The starting design was a 92-residue helical minibinder that lay against an acidic face of its target, a DUF4259 domain-containing protein from Micromonospora.

Target sequence, possibly one domain of the protein: MGTWGEGPFDSDGAADFLDSLEELTPEARLVVVSRLLRSAGVPLSEWPCDLWDTEIIAAAAVLAVNVSGDDPFDAEQDVTEWLPKPLPAELQSLGLRALDEATALGGPWARSWTTDQSRAAALGAVARIREVLATPQRAGRGQMRMSGPH

Starting binder sequence: MLRELLRKIRKLPKEEANRILRRFLSKVSERGEGIFFKLNQYFRKLAEAEERGDEKAVRKIEKKILRIFSFFARKKPEEFEEFRREIFRRAA

Here is the predicted structure of the unmutated complex.
Amino acid sequence: MGTWGEGPFDSDGAADFLDSLEELTPEARLVVVSRLLRSAGVPLSEWPCDLWDTEIIAAAAVLAVNVSGDDPFDAEQDVTEWLPKPLPAELQSLGLRALDEATALGGPWARSWTTDQSRAAALGAVARIREVLATPQRAGRGQMRMSGPH
Amino acid sequence: MLRELLRKIRKLPKEEANRILRRFLSKVSERGEGIFFKLNQYFRKLAEAEERGDEKAVRKIEKKILRIFSFFARKKPEEFEEFRREIFRRAA
Repeated sequence: MGTWGEGPFDSDGAADFLDSLEELTPEARLVVVSRLLRSAGVPLSEWPCDLWDTEIIAAAAVLAVNVSGDDPFDAEQDVTEWLPKPLPAELQSLGLRALDEATALGGPWARSWTTDQSRAAALGAVARIREVLATPQRAGRGQMRMSGPH
Repeated sequence: MLRELLRKIRKLPKEEANRILRRFLSKVSERGEGIFFKLNQYFRKLAEAEERGDEKAVRKIEKKILRIFSFFARKKPEEFEEFRREIFRRAA
């Protein structure tokens, strides 16, 4: 598999996945992303044979970029508006669980990094995705607001 | 611009192109040897697809190669520009 950088979009698998999403509507992208993240929510040994860690990591990154509105990973496409808003409340939790399974130490993704430096950089990118997904959405769900003075 | 770079790399003698490419990749990435190996696989598959007339495969493989060049053009622009200029000079 071709991998040229440590970011979530820097491999053939991730790039092919983004290409497949590009031609879809925002609603269809959400269905695909949700299905993938849910499928990866089981132990790695139980994954379907056609489920790829690079695609799961890319899907989690697309979700995170749509939550934050910012793409620090520099996808070729402008992915910041790819998913409809508001995002389903459970999707961030699904993303976190799927990401943890895809990036498990001792798993094939973690072992694919041949130097400690590249592995640390890749884990750093994953940590950025995790940080965004762990932050509750600001869309008012569960938040109390006080009336401001006018 | 990147398509022209690809065309010029492919016109050079294989040993010369590989020397320049390997030097560049080693300078810009600790993964340089792995990327070099993958690019050579793509060059081989590209030639095979062209020989059999598989236009869809040609476009797909070219896209994979150009993504790698585009990545380094953005992330290591000075080193990439030096590499591009050396290839253009040699293929002139």

The binder's fourth helix supplied most of the interface. Its K63, K64, R67 and R74 formed salt bridges with target carboxylates, while its I68 and F71 joined I35 of the third helix around the target's W4. Also on the third helix, K38 rested against the target's N-terminus and Y42 hydrogen-bonded to target D12. From a binder loop, R31 reached target T3 and W113. All structures and binding changes described here are computational predictions, not experimental observations.

The first variant combined R67L and K75E, and it ranked far worse than the starting design. Binder R67 had lain against target W4 and A15 while forming salt bridges with D19 and E76, whereas binder K75 only grazed target D74. The variant could not be placed reliably on the target. Leucine cannot form salt bridges and glutamate adds negative charge near an acidic surface, so either mutation may have contributed.

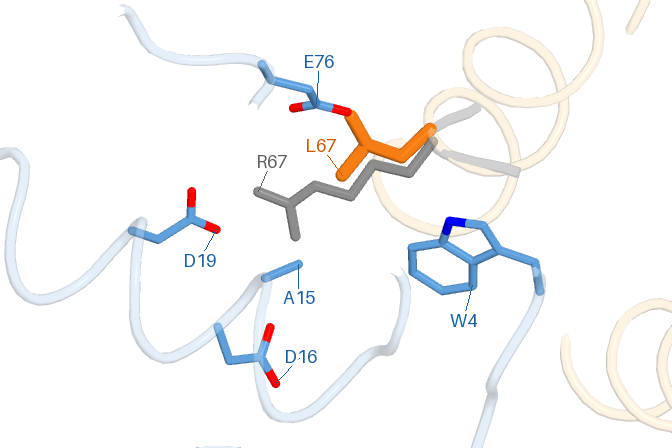
R67L, laid onto the earlier design's pose near target W4, A15, D19 and E76, with the old side chain gray, the new one orange and target residues blue. Dashes in these pictures mark polar contacts in a single prediction; a bond that most other predictions lack is treated as absent in the text.

K63Q alone was predicted to impair binding severely. The binder's lysine had formed a salt bridge with D19 on a target helix, and with glutamine no dependable binding mode emerged. Glutamine is long and polar but neutral, which suggests that the charge itself mattered here.

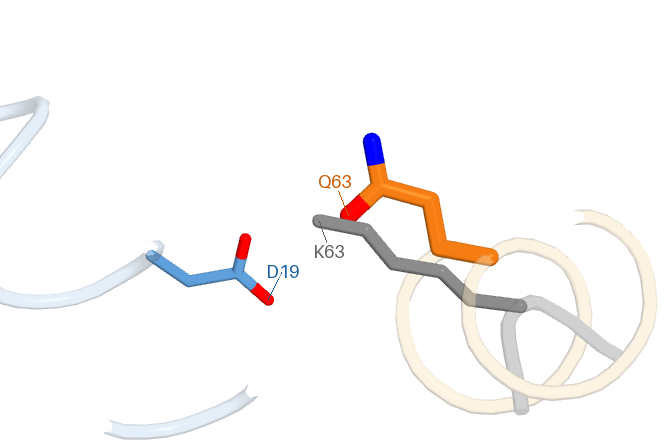
K63Q beside target D19.

With R31E and E78R, the binder outperformed the starting design in silico. In the binder loop, arginine had leaned on target T3 and W113. Glutamate instead lay against target W113, T114 and S118, accepting hydrogen bonds from the T114 backbone and the hydroxyls of T114 and S118, all natural partners for a carboxylate. Binder R74 meanwhile lost its packing against target D74. Position 78, in the binder's fifth helix, made no lasting contact in either form, so the contacts point toward E31 without isolating it. Both mutations were carried forward.

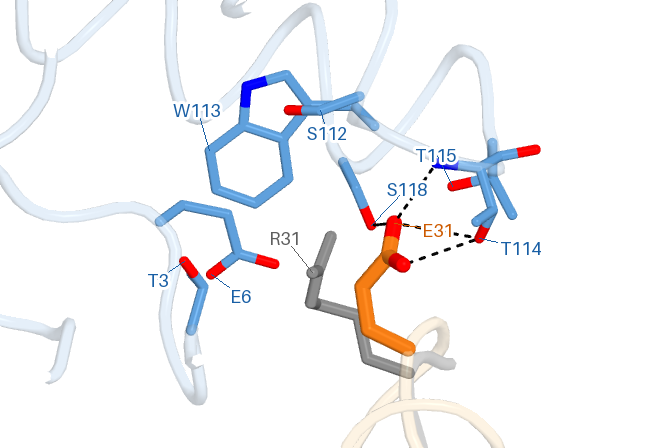
R31E with target T3, W113, T114, T115 and S118.

For K64H with F71W, the predicted effect was strongly negative relative to the best design so far. Binder K64 had paired with target D16, and binder F71 had fitted against target W4, G5 and D10. The new complex was too uncertain to interpret. A shorter, mostly neutral histidine would be a poor partner for aspartate, and the larger indole may have fitted less easily.

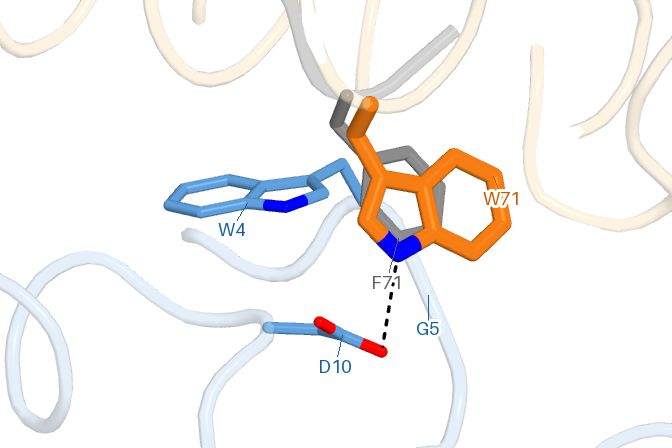
F71W against target W4, G5 and D10.

E30P and Y42H together were predicted to boost binding greatly. In the binder loop, E30 had rested on target Q117, whereas proline only brushed T115, Q117 and S118. Its neighbor E31, however, gained hydrogen bonds to the backbone and side chain of target T115, perhaps because proline restrained the loop in a useful shape. At binder position 42, histidine kept tyrosine's hydrogen bond to target D12 without packing against it. Both mutations were retained.

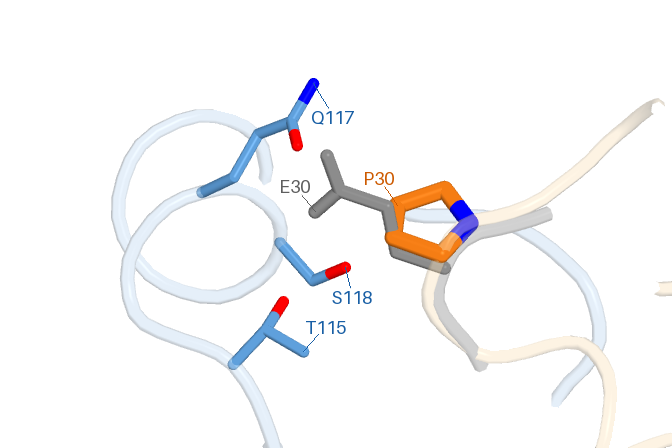
E30P near target T115, Q117 and S118.

The variant carrying F72R and R74H ranked far below the best design so far. Binder F72 had made only glancing contact with target W4, while binder R74 had formed a salt bridge with target D74. No trustworthy arrangement was found for the variant. Histidine probably weakened the charge pairing, and replacing a hydrophobic phenylalanine may have disturbed the binder's own packing.

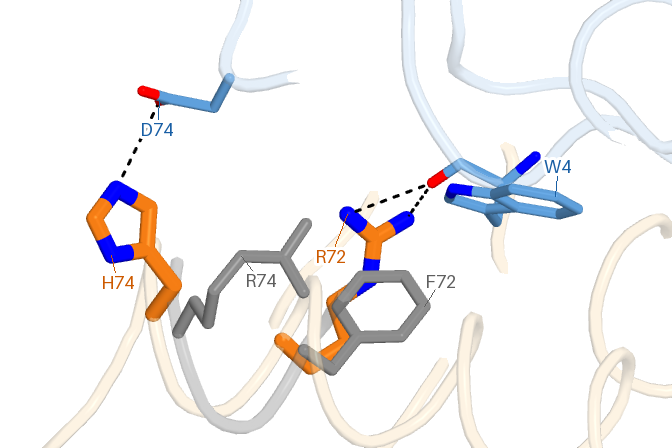
F72R and R74H with target W4 and D74.

K38N, in the third helix, was predicted to improve binding. Lysine had stretched along target M1 and G2. The shorter asparagine kept the G2 contact and donated a hydrogen bond to target D12, giving that carboxylate a partner alongside binder H42, a plausible source of the gain. Elsewhere, binder E31 gained packing against target W113 and lost its hydrogen bond to the T115 side chain. N38 joined the best design so far.

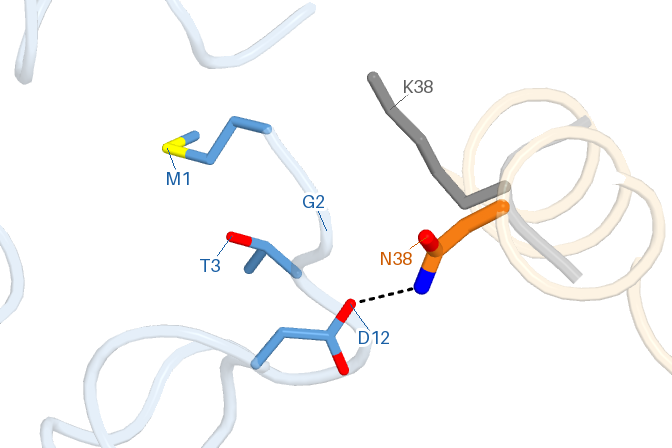
K38N among target M1, G2, T3 and D12.

F71D had a large negative predicted effect. The binder's phenyl ring had covered target W4, G5 and D10, and the aspartate variant had no well-defined position on the target. The mutation removed a broad nonpolar surface and would have put a carboxylate near target D10, both likely penalties.

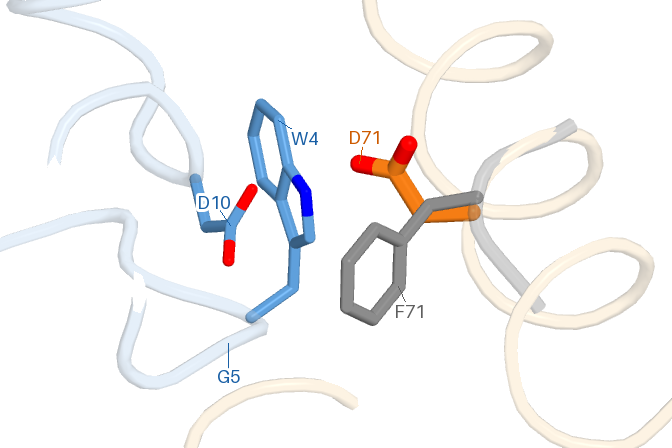
F71D, laid onto the earlier design's pose beside target W4, G5 and D10.

Combining E31I with R74E gave a variant that underperformed in silico. Isoleucine, whose side chain cannot form hydrogen bonds, left the target segment from W113 to S118 and settled against T3 and W4. At binder position 74, a salt bridge to target D74 became a close approach of like charges. Both changes look unfavorable, but their costs could not be separated.

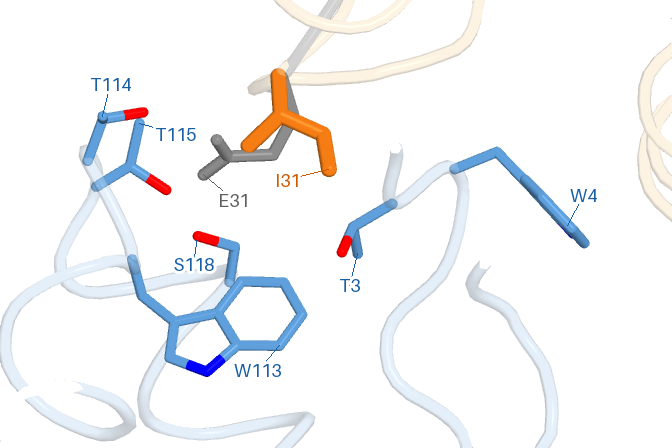
E31I with target T3, W4, W113, T114, T115 and S118.

The reversion H42Y ranked worse than the best design so far. Either side chain hydrogen-bonded to target D12, but with tyrosine present, binder N38 lost its own bond to that aspartate. The smaller histidine may leave room for both partners. This comparison supported H42 beside N38, although it did not establish histidine's share of the earlier gain with E30P.

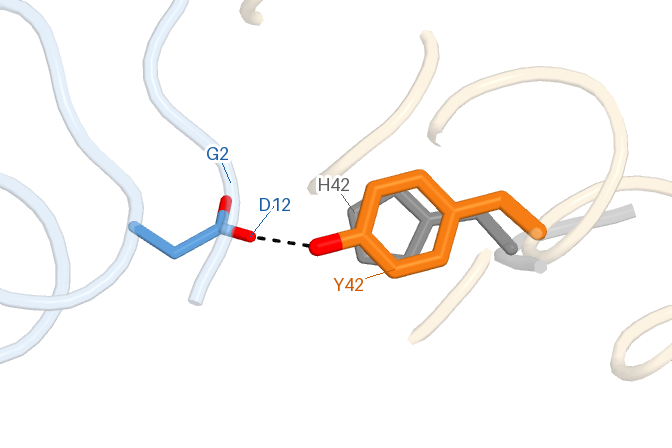
H42Y near target G2 and D12.

R67K with F71L was predicted to diminish binding sharply. Both original binder residues had touched target W4, with R67 also bridging target D19 and E76, and their replacements left the binding mode unresolved. Positive charge at one site and hydrophobicity at the other were apparently not enough. The broad guanidinium group, the flat aromatic ring or both may have been needed.

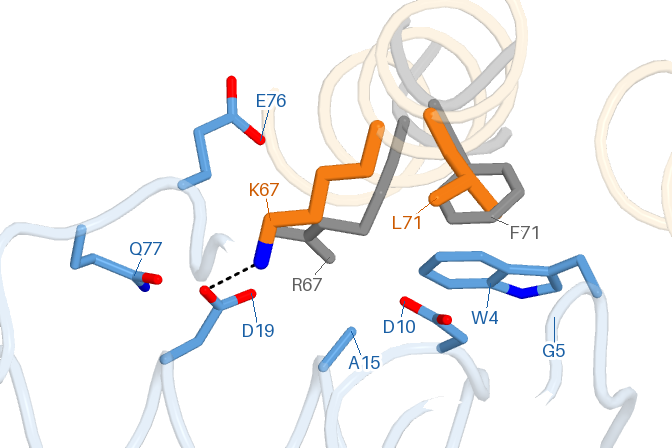
R67K and F71L with target W4, G5, D10, A15, D19 and E76.

A variant with E31G and I35T underperformed by a wide margin in silico. Glycine gave up the hydrogen bonds to target T114, T115 and S118 and scarcely reached T3. Threonine traded isoleucine's packing against target W4 for a hydrogen bond to the T3 backbone. Binder P30 now lay against target W4, G5 and E6, suggesting a shifted loop whose new contacts did not make up for the old.

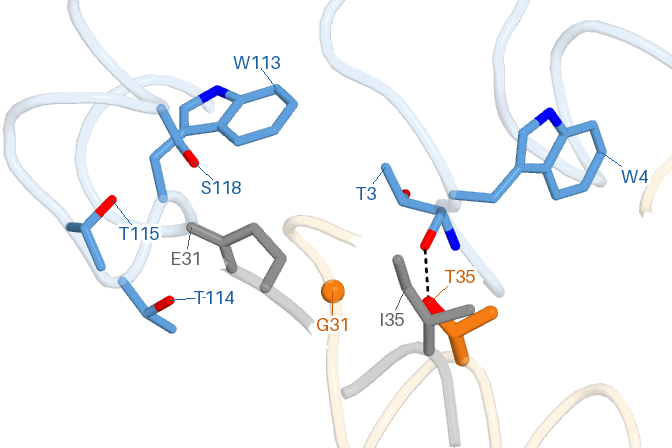
E31G and I35T with target T3, W4, W113, T114, T115 and S118.

R67S paired with F71W ranked far worse. Serine hydrogen-bonded to target E76 but lost arginine's salt bridges and its packing against W4 and A15. Tryptophan preserved the contacts with target W4, G5 and D10 and added a hydrogen bond to D10. Binder K64 also gained contact with target D12, while binder E31 lost its bond to the target's T115 backbone. The loss of arginine is the more obvious explanation, but tryptophan was never tested alone.

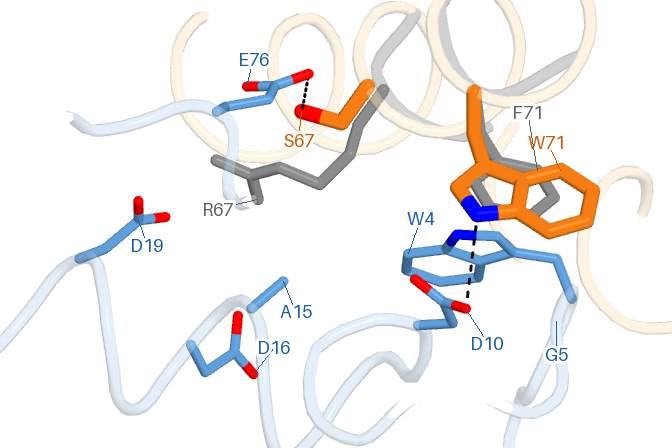
F71W and R67S with target W4, G5, D10, A15, D19 and E76.

The predicted effect of E31H with the reversion N38K was strongly negative. Histidine touched only target W113, without any of glutamate's hydrogen bonds. Lysine lay against target G2 and D12 and formed a salt bridge with the latter, and binder F72 gained contact with target W4. A new salt bridge thus did not ensure a better ranking, perhaps because the loop's hydrogen bonds were worth more.

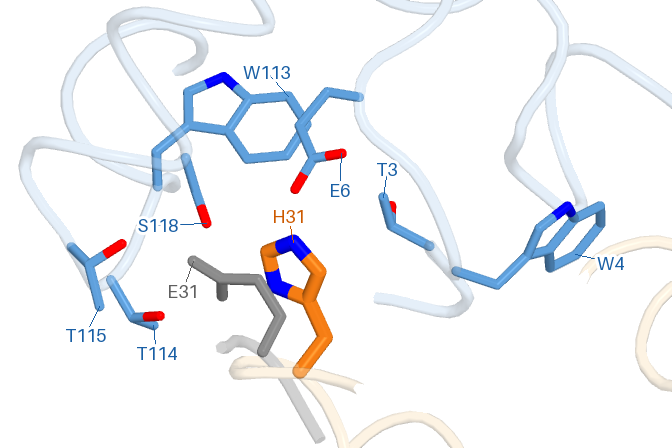
E31H near target T3, W113, T114, T115 and S118.

On its own, R67E was predicted to impair binding greatly. The binder lost this position's packing against target W4 and A15 and its salt bridges to D19 and E76, and now held a carboxylate close to D19. Binder E31 also lost its packing against target T114. Turning attraction into repulsion in the middle of the interface probably explains much of the result.

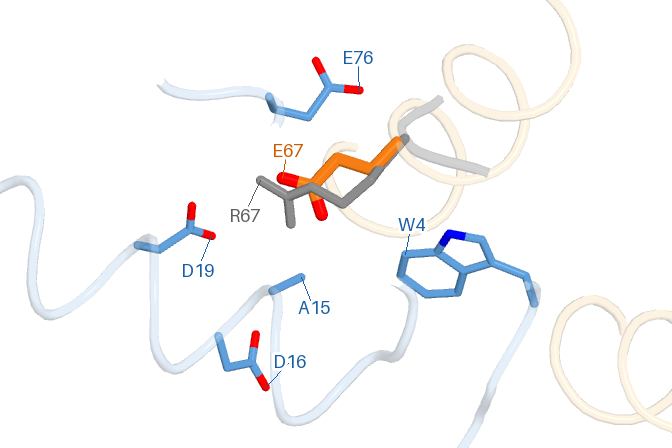
R67E among target W4, A15, D16, D19 and E76.

I68M, in the fourth helix, underperformed the best design so far in silico. Methionine contacted target W4 as isoleucine had, and binder F72 also came to rest on that ring, but binder N38 lost its hydrogen bond to target D12. The contacts explain the result only partly; the branched, less flexible isoleucine may have positioned its surroundings better.

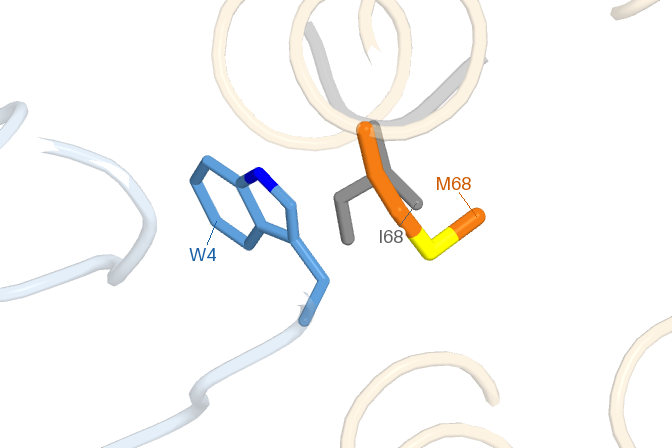
I68M against target W4.

R67K together with R74Q was predicted to diminish binding. Lysine kept the salt bridges to target D19 and E76 and the contact with A15, but no longer lay against W4. Glutamine only skimmed target D74, where arginine had formed a salt bridge. Binder E31 regained a hydrogen bond to target T115, apparently too little to compensate. The decline was smaller than for R67K with F71L, hinting that the phenyl ring mattered in that pair.

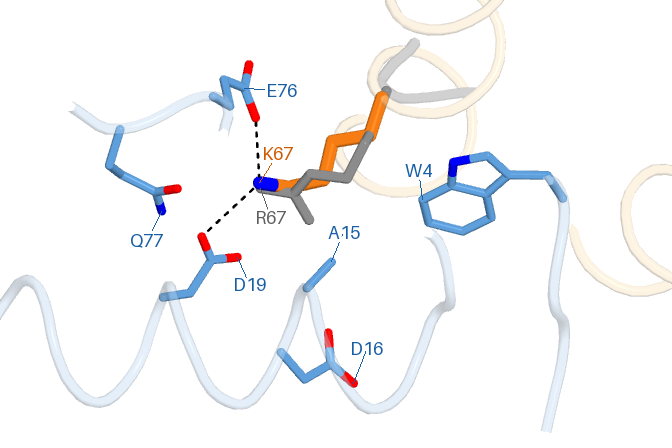
R67K with target W4, A15, D19 and E76.

The best design overall was the one obtained with K38N, carrying E30P, R31E, K38N, Y42H and E78R. It ranked far better than the starting design, and its interface was predicted with confidence.

Final binder sequence: MLRELLRKIRKLPKEEANRILRRFLSKVSPEGEGIFFNLNQHFRKLAEAEERGDEKAVRKIEKKILRIFSFFARKKPREFEEFRREIFRRAA

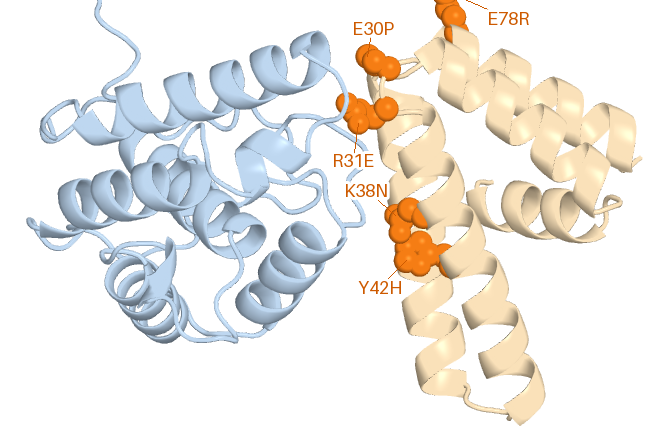
The whole final complex, with the target pale blue, the binder pale orange and the side chains that differ from the start as orange spheres.

The predictions favored a binder that surrounds target W4 with nonpolar surface and meets the nearby carboxylates with positive charge. Binder I35, I68 and F71 provided the first, with isoleucine preferred to methionine at 68 and no replacement of F71 appearing in an improved variant. Binder K63, K64, R67 and R74 provided the second, facing target D16, D19, D74 and E76, and R67 served both roles. Single mutations supported binder K63, R67, I68 and F71, while the evidence for I35, K64 and R74 came only from paired changes.

The predicted gains came at the polar margins. The favored binder had glutamate at 31, preceded by proline, to accept hydrogen bonds from target T114, T115 and S118, and it had compact donors, N38 and H42, to share target D12. The predictions argue against removing the fourth helix's interfacial positive charges, placing acidic side chains opposite target D10, D19 or D74, or giving up the loop's hydrogen bonds in exchange for new contacts elsewhere.